Scientist: The site on this HTH-type transcriptional regulator from Planctomycetota mixes acidic and basic side chains with nonpolar groups, across helices, strands and loops. How does a nanobody cover the nonpolar surface without burying charges that have no partner?

The target sequence is: MSTETTSSVQSEPADASGSALSRSREAFISHWGEMGTSWGVPRSLAEIHALLFIEGRPLCTDEIMERRGVSRGNVSTTLRQLSEWGIVTRVRIRGDRKDYFEAEQDVWNLLSLIVRARKRRELEPLLAALEDARALASDAEDAPKEDRKETKAHLDRLKSMHDALRRLDRLSDRFIGRGGKGLDVAVRLLTPLL

The starting nanobody is: EVQLVESGGGVVQPGGSLRLSCAASGFTFSSNNMYWYRQAAGIERELIARINSNGETWYVDSVKGRFTISRDNSENTMYLQMNSLRAEDTGLYYCAKLEFRFGNGSGGPIWGQGTLVTVSS

Folding the sequences together gives this model.
Amino acid sequence: MSTETTSSVQSEPADASGSALSRSREAFISHWGEMGTSWGVPRSLAEIHALLFIEGRPLCTDEIMERRGVSRGNVSTTLRQLSEWGIVTRVRIRGDRKDYFEAEQDVWNLLSLIVRARKRRELEPLLAALEDARALASDAEDAPKEDRKETKAHLDRLKSMHDALRRLDRLSDRFIGRGGKGLDVAVRLLTPLL
Amino acid sequence: EVQLVESGGGVVQPGGSLRLSCAASGFTFSSNNMYWYRQAAGIERELIARINSNGETWYVDSVKGRFTISRDNSENTMYLQMNSLRAEDTGLYYCAKLEFRFGNGSGGPIWGQGTLVTVSS
Repeated sequence: MSTETTSSVQSEPADASGSALSRSREAFISHWGEMGTSWGVPRSLAEIHALLFIEGRPLCTDEIMERRGVSRGNVSTTLRQLSEWGIVTRVRIRGDRKDYFEAEQDVWNLLSLIVRARKRRELEPLLAALEDARALASDAEDAPKEDRKETKAHLDRLKSMHDALRRLDRLSDRFIGRGGKGLDVAVRLLTPLL
Repeated sequence: EVQLVESGGGVVQPGGSLRLSCAASGFTFSSNNMYWYRQAAGIERELIARINSNGETWYVDSVKGRFTISRDNSENTMYLQMNSLRAEDTGLYYCAKLEFRFGNGSGGPIWGQGTLVTVSS
């Protein structure tokens, strides 16, 4: 019974907490995975991260493969990506040649690391693309007179977007510093006003 | 600015007991998992015990039943109660927290200076 409990009725009073706990963990993993795909992150990557977070202990590749039913290659690639983002790190256990991995448990630092990763992957390329578009439009300032008004309006719109995004980028850097403390403090200061 | 200061090491006979302490500062102690590692001569540091922020514990098999990790979040202090000590428990004991850092796999344990435990046989 204790080693292979199947479909015990969740309404059983004495030991139902174990079944409820397992369902709660799986619900978190599933919803985190769904949210990840909405944000352009592979479902398996988001689910593996969620597993490491909610288990709260080091897991090795074999355990992750078994728990999620995914290939070794998928797990290895995913762990490399999560480690690059800094939200997972490797832990060594003596006498075991396997690498173990643990997720960040400090939620504010976790959130700051996620924001930093998305800034690098999304905001930085967008700023670069706006700079390229502004450069192309500056060449168009030598265009015929009939197009000059439209070109200036176009450049103003590009500048407005670029300046706003640069300001947001700089502001977020000040609040997400090492450990996420700036963001945590900002949230705490604003919460009473809501 | 993370600082971890171990204390409580010493010389003890086989079967004896010691209690190690780790005073922590420079981070939000109560929201962090904490770790004890040990290093015997000639080998890498090894994880021996972990306690998460809500008090759940994990131990390597060689210390289960003999060592007890605990924490006092109000004092920012972690403890390791070591009972039934054996010669193979001799080594430097380190308090640690894991650092999670973006880029290039640069996260990993942050250590204290260590406290020496000698079990004389």

Colleague: We can compare mutants to see. All structures and binding outcomes here are computed, not measured. Numbering runs sequentially along each chain and follows no antibody scheme.

Scientist: Take L98I with G108P, both in CDR3. The binder's Leu98 rests against target Thr89, Val91 and Glu102, while its Gly108 grazes target Thr89. What happens?

Colleague: The pair is predicted to impair binding, and the mutant has no reliable pose. Isoleucine branches closer to the backbone and proline restricts the loop, so either could disturb the fit.

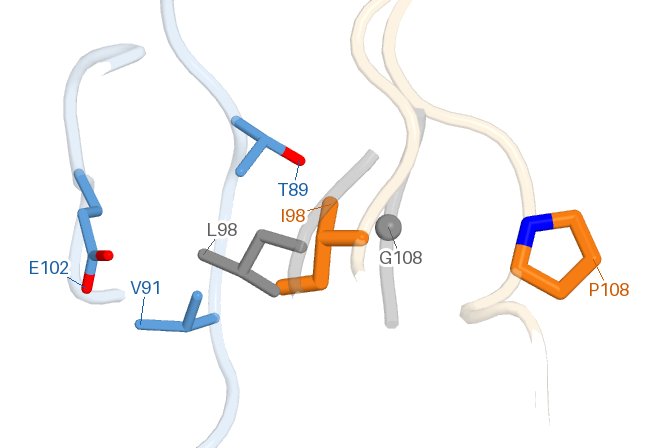
L98I and G108P near target Thr89, Val91 and Glu102, with old side chains in gray, new ones in orange and target residues in blue. In every panel, a dashed line is a polar contact in that particular model; only those that persist from model to model count as bonds in the text.

Scientist: What about F100A? In CDR3, Phe100 lies against target Gly86, Ile87, Val88, Thr89, Ala103 and Glu104.

Colleague: Predicted binding is greatly reduced, with no dependable placement of the binder. The ring spans two stretches of the target chain, and alanine's methyl group is probably too small to cover them.

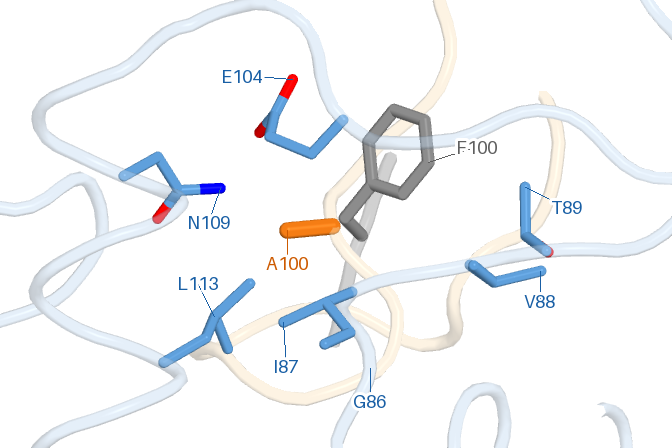
F100A, overlaid on the earlier design's pose, with target Gly86, Ile87, Val88, Thr89 and Glu104.

Scientist: And Y35V with F102R? Tyr35 in CDR1 hydrogen-bonds to target Glu102. The binder's Phe102, in CDR3, sits against target Trp85, Arg116, Ala117 and Arg120.

Colleague: The modelled interface deteriorates, and the new contacts are uncertain. Valine cannot make that hydrogen bond, and arginine may be repelled by the two target arginines, but this mutant does not separate the effects.

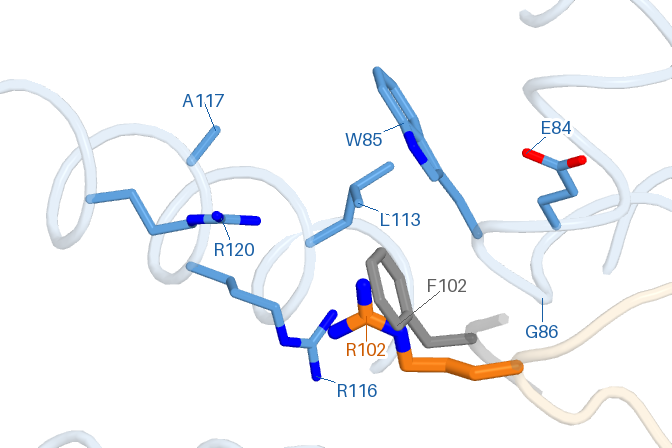
F102R beside target Trp85, Arg116, Ala117 and Arg120.

Scientist: Gly107 in CDR3 only brushes target Thr89. What does G107S do?

Colleague: Predicted binding is essentially unchanged, so the edit is not kept. The serine lightly touches target Gly86 and Thr89. Binder Asn104 settles against target Glu84, while binder Leu98 loses its packing against target Thr89, and these shifts may offset each other.

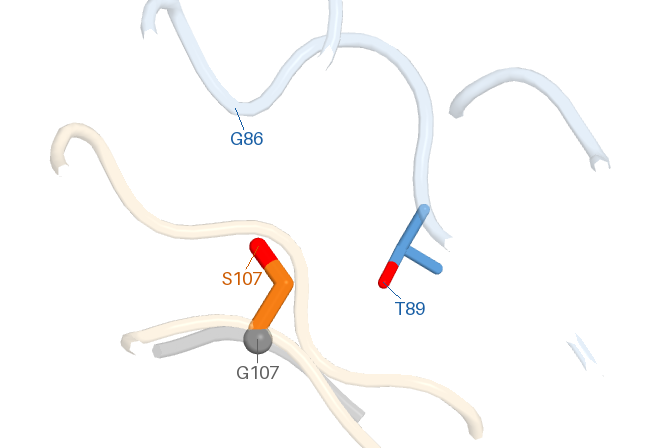
G107S with target Gly86 and Thr89.

Scientist: Suppose T28D comes with F100H. Thr28 in CDR1 has no persistent target contact, while binder Phe100 covers the patch around target Val88 and Ala103.

Colleague: That is predicted to impair binding severely, leaving no trustworthy pose. Histidine is smaller and more polar than phenylalanine and may suit the patch poorly, although the new aspartate could also contribute.

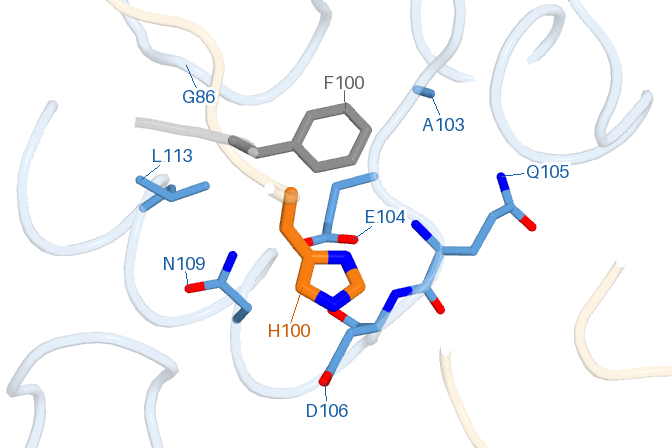
F100H, superimposed on the earlier design's pose, near target Gly86, Ala103 and Glu104.

Scientist: Arg101 in CDR3 sits close to another positive charge, target Arg178. How does R101M fare?

Colleague: The modelled interface deteriorates sharply, and the binder cannot be placed with confidence. Removing a like charge might be expected to help, so the contacts do not explain this result.

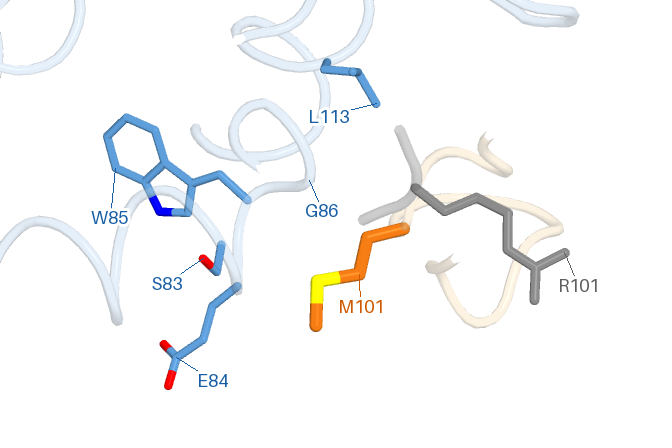
R101M with target Glu84, Trp85, Gly86 and Leu113.

Scientist: And R101E, which reverses the charge of that same binder arginine near target Arg178?

Colleague: Predicted binding is reduced, though less than with methionine. Glutamate could in principle form a salt bridge, but no reliable pose supports one. Simple charge pairing seems a poor guide to this position.

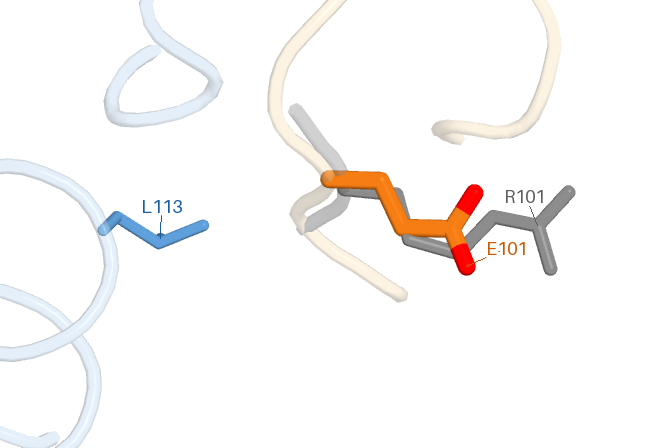
R101E beside target Leu113.

Scientist: Consider N32H with F100W. Asn32 in CDR1 skims target Asp106, and binder Phe100 contacts both the target's Gly86 to Thr89 stretch and its Ala103 and Glu104.

Colleague: Together they are predicted to impair binding strongly, and the bound arrangement is unclear. Tryptophan remains aromatic, but its double ring may be too bulky here. The histidine's share is unknown.

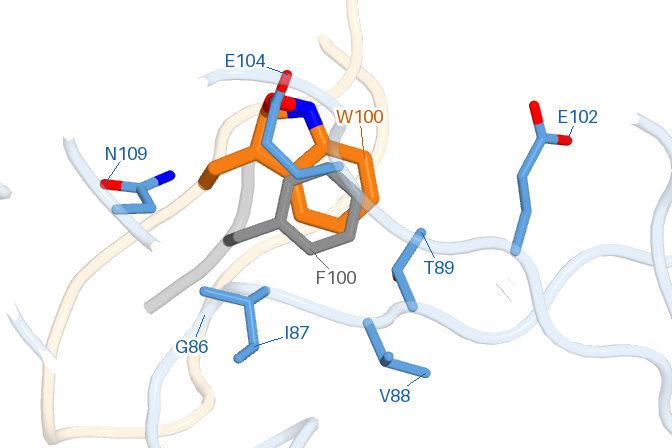
F100W among target Gly86, Ile87, Val88, Thr89 and Glu104.

Scientist: What of G105S? Gly105 in CDR3 makes no lasting contact with the target.

Colleague: Predicted binding is reduced, and no convincing pose emerges. Contacts offer no explanation, though serine might shift the loop's preferred shape.

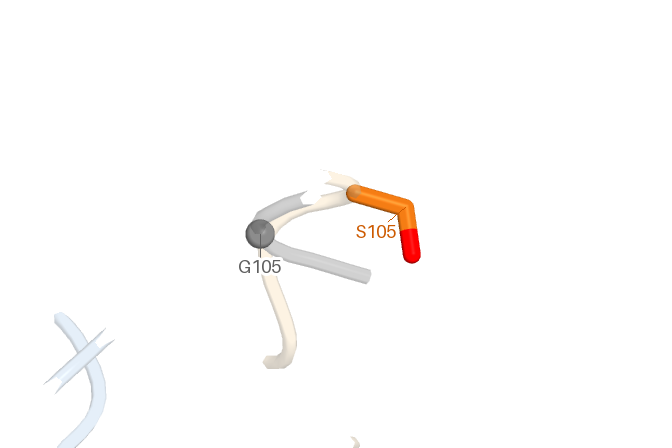
G105S, with no target residue close enough to be drawn.

Scientist: F100K with F102Y changes two CDR3 rings, the first lying by target Val88 and Ala103, the second by target Trp85 and Arg116. What follows?

Colleague: The modelled interface deteriorates greatly, and new contacts cannot be assigned. Lysine would put a flexible, charged chain where a flat nonpolar ring sits. That is a plausible cause, but the pair cannot tell us what tyrosine does alone.

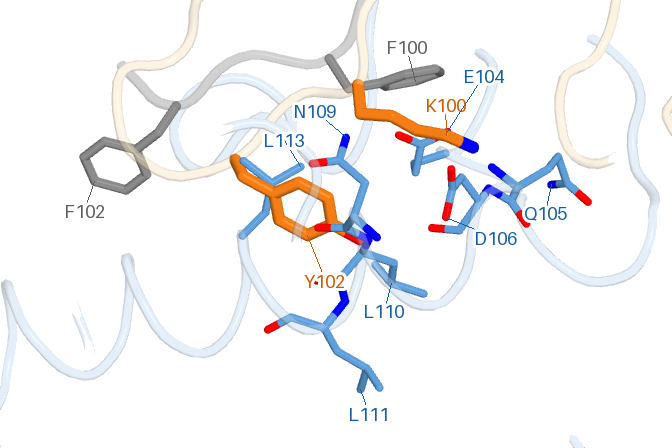
F100K and F102Y, laid onto the earlier design's pose, with target Glu104, Asp106, Asn109 and Leu113.

Scientist: How about F27Y with N104R? Phe27 in CDR1 has no regular partner on the target, and Asn104 in CDR3 just reaches target Glu84.

Colleague: This mutant is predicted to impair binding. Arginine near glutamate looks complementary, but the pose is too uncertain to show a salt bridge or to say which edit is responsible.

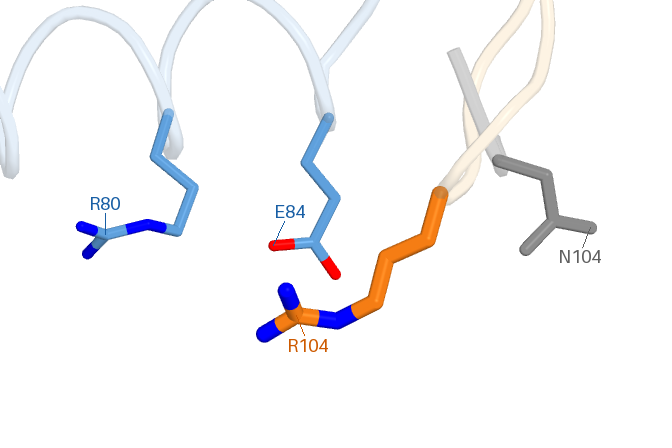
N104R near target Arg80 and Glu84.

Scientist: Then R101Y with G105R? Binder Arg101 neighbours target Arg178, while binder Gly105 has no stable contact.

Colleague: Predicted binding is much reduced, without a well-defined pose. The loop keeps its net charge, so charge alone seems insufficient. Both positions also fare poorly with the single edits already discussed, and either could matter here.

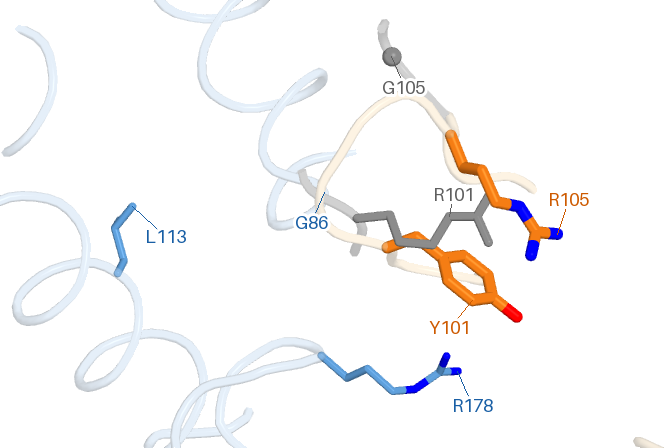
R101Y and G105R with target Gly86, Leu113 and Arg178.

Scientist: Still on the starting design, what do Y35K and G105P do? Binder Tyr35 hydrogen-bonds to target Glu102, and binder Gly105 lacks a steady partner.

Colleague: The modelled interface improves, making this the best design so far, and both edits carry forward. Lys35 forms a salt bridge with target Glu102, and Pro105 rests on target Ser83. The charge pair may help, as may proline's added contact and its restraint of the loop, which serine would not provide. Neither edit can take the credit alone.

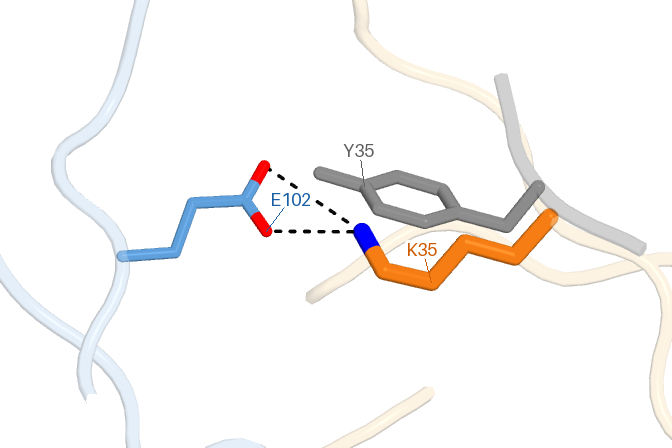
Y35K beside target Glu102.

Scientist: On that background, what about F102Y alone? Binder Phe102 lies against target Trp85, Arg116, Ala117 and Arg120.

Colleague: It is predicted to improve binding and joins the best design so far. Tyrosine touches the same four residues, so the contacts do not reveal why. Perhaps the ring preserves the packing while its hydroxyl suits the polar surroundings of the arginines. This also points to lysine as the likelier problem in the F100K and F102Y mutant, although the background differs.

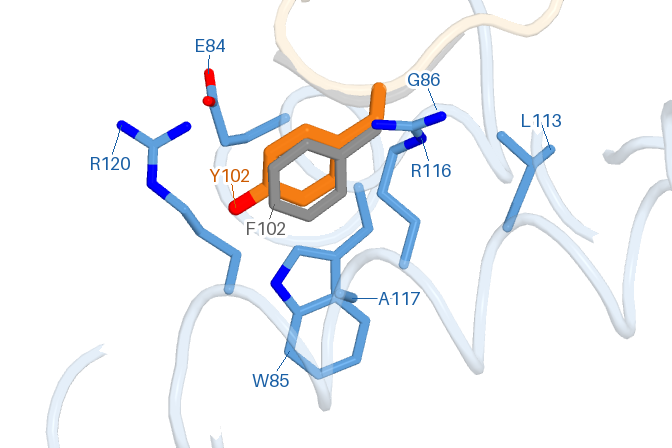
F102Y with target Trp85, Arg116, Ala117 and Arg120.

Scientist: And the same exchange as F100Y? Binder Phe100 now touches target Gly86 through Thr89 and Glu102 through Glu104.

Colleague: Here predicted binding is greatly reduced, no credible pose remains, and phenylalanine stays. This closely surrounded ring may have no room for a hydroxyl, or no partner to compensate for taking it out of water. The same small chemical change can have opposite effects two residues apart.

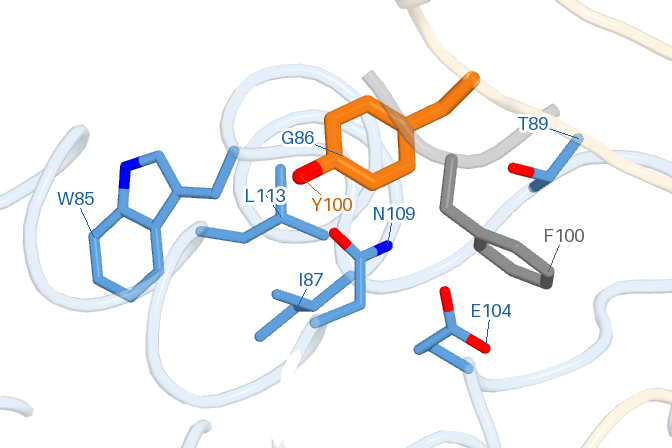
F100Y, placed on the earlier design's pose, with target Gly86, Ile87, Thr89 and Glu104.

Scientist: What happens with K35N and S53T? Binder Lys35 has its salt bridge to target Glu102, and Ser53 in CDR2 has no consistent contact.

Colleague: Predicted binding is improved, and both edits enter the best design so far. Asn35 makes no lasting target contact, Thr53 grazes target Gln105, and binder Leu98 loses its packing against target Val91. Meanwhile, Arg50 in CDR2 regains the salt bridge to target Glu102 seen in the starting design. A smaller, neutral residue at binder position 35 may leave that glutamate free for the arginine, but the two edits are not separated.

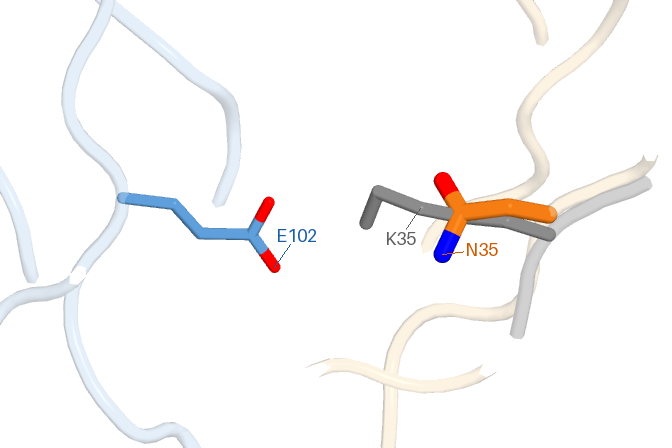
K35N near target Glu102.

Scientist: Take N52L with W58K, both in CDR2. Asn52 lightly touches target Gly56 and Arg57, and Trp58 leans on target Ile93.

Colleague: The modelled interface deteriorates, so neither is kept. Leu52 packs against target Arg57, but Lys58 finds no steady partner. Binder Thr28 gains a hydrogen bond to target Asp106, while binder Arg50 loses its packing against target Pro58. Giving up tryptophan's broad nonpolar contact may outweigh the gains, though leucine could also be at fault.

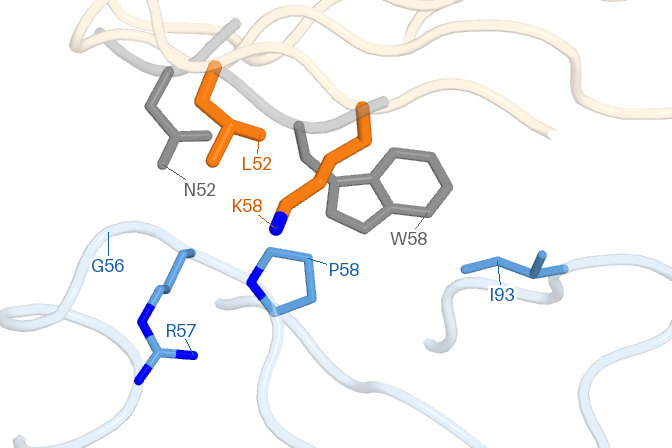
N52L and W58K with target Gly56, Arg57, Pro58 and Ile93.

Scientist: And N35Y with E99N? Binder Asn35 has no persistent contact, and Glu99 in CDR3 brushes target Thr89.

Colleague: Predicted binding is about the same, and the best design so far stands. Tyr35 hydrogen-bonds to target Glu102, and Asn99 still only skims target Thr89. Binder Leu98 recovers its contact with target Val91, but binder Arg50 loses its salt bridge to target Glu102. This looks like an even trade, with binder positions 35 and 50 offering alternative partners for that glutamate.

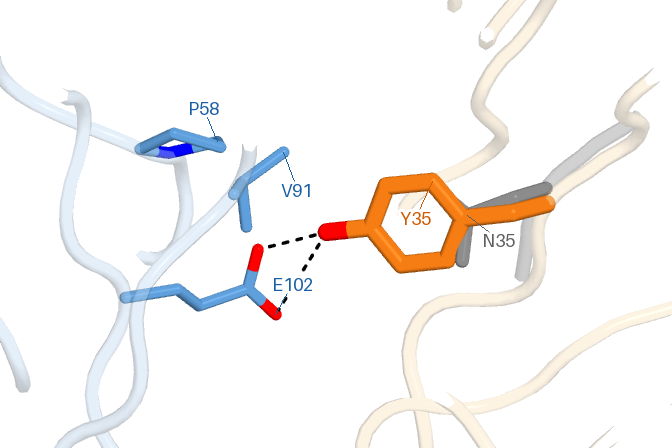
N35Y with target Pro58, Val91 and Glu102.

Scientist: Which design ranks highest overall?

Colleague: The one that differs from the start by Y35N, S53T, F102Y and G105P. Its predicted binding is greatly improved over the starting design, with moderate confidence in the modelled interface.

Its sequence is: EVQLVESGGGVVQPGGSLRLSCAASGFTFSSNNMNWYRQAAGIERELIARINTNGETWYVDSVKGRFTISRDNSENTMYLQMNSLRAEDTGLYYCAKLEFRYGNPSGGPIWGQGTLVTVSS

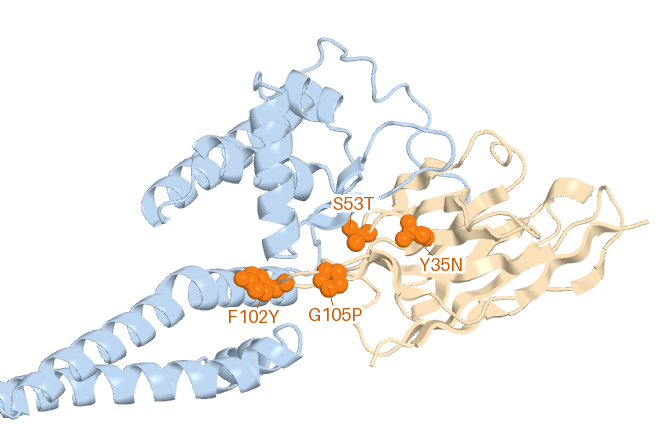
The whole final complex, with the target in pale blue, the binder in pale orange and side chains that differ from the start as orange spheres.

Scientist: So what does this target want from a binder?

Colleague: The predictions favor two aromatic side chains in CDR3 with different requirements. Position 100 prefers phenylalanine, spanning target Gly86 to Thr89 and Glu102 to Glu104. Position 102 prefers tyrosine against target Trp85, Arg116, Ala117 and Arg120. Alongside them, binder Leu98 covers target Thr89 and Glu102, and binder Gly103 makes a backbone-to-backbone hydrogen bond with target Glu84.

Around that core, the favored design gives the target's charges polar partners. Binder Asn33 and Arg50 engage target Glu102, and framework Glu46 forms a salt bridge with target Arg94. Binder Trp58 adds nonpolar contact with target Ile93. The binder's Asn35, Thr53 and Pro105 also belong to this design, though each is supported only as part of a pair of edits.

The predictions argue against shrinking binder Phe100 or adding a hydroxyl to it, and paired edits suggest avoiding histidine, tryptophan and lysine there too. They also favor keeping binder Arg101, even though it lies near a like charge on the target.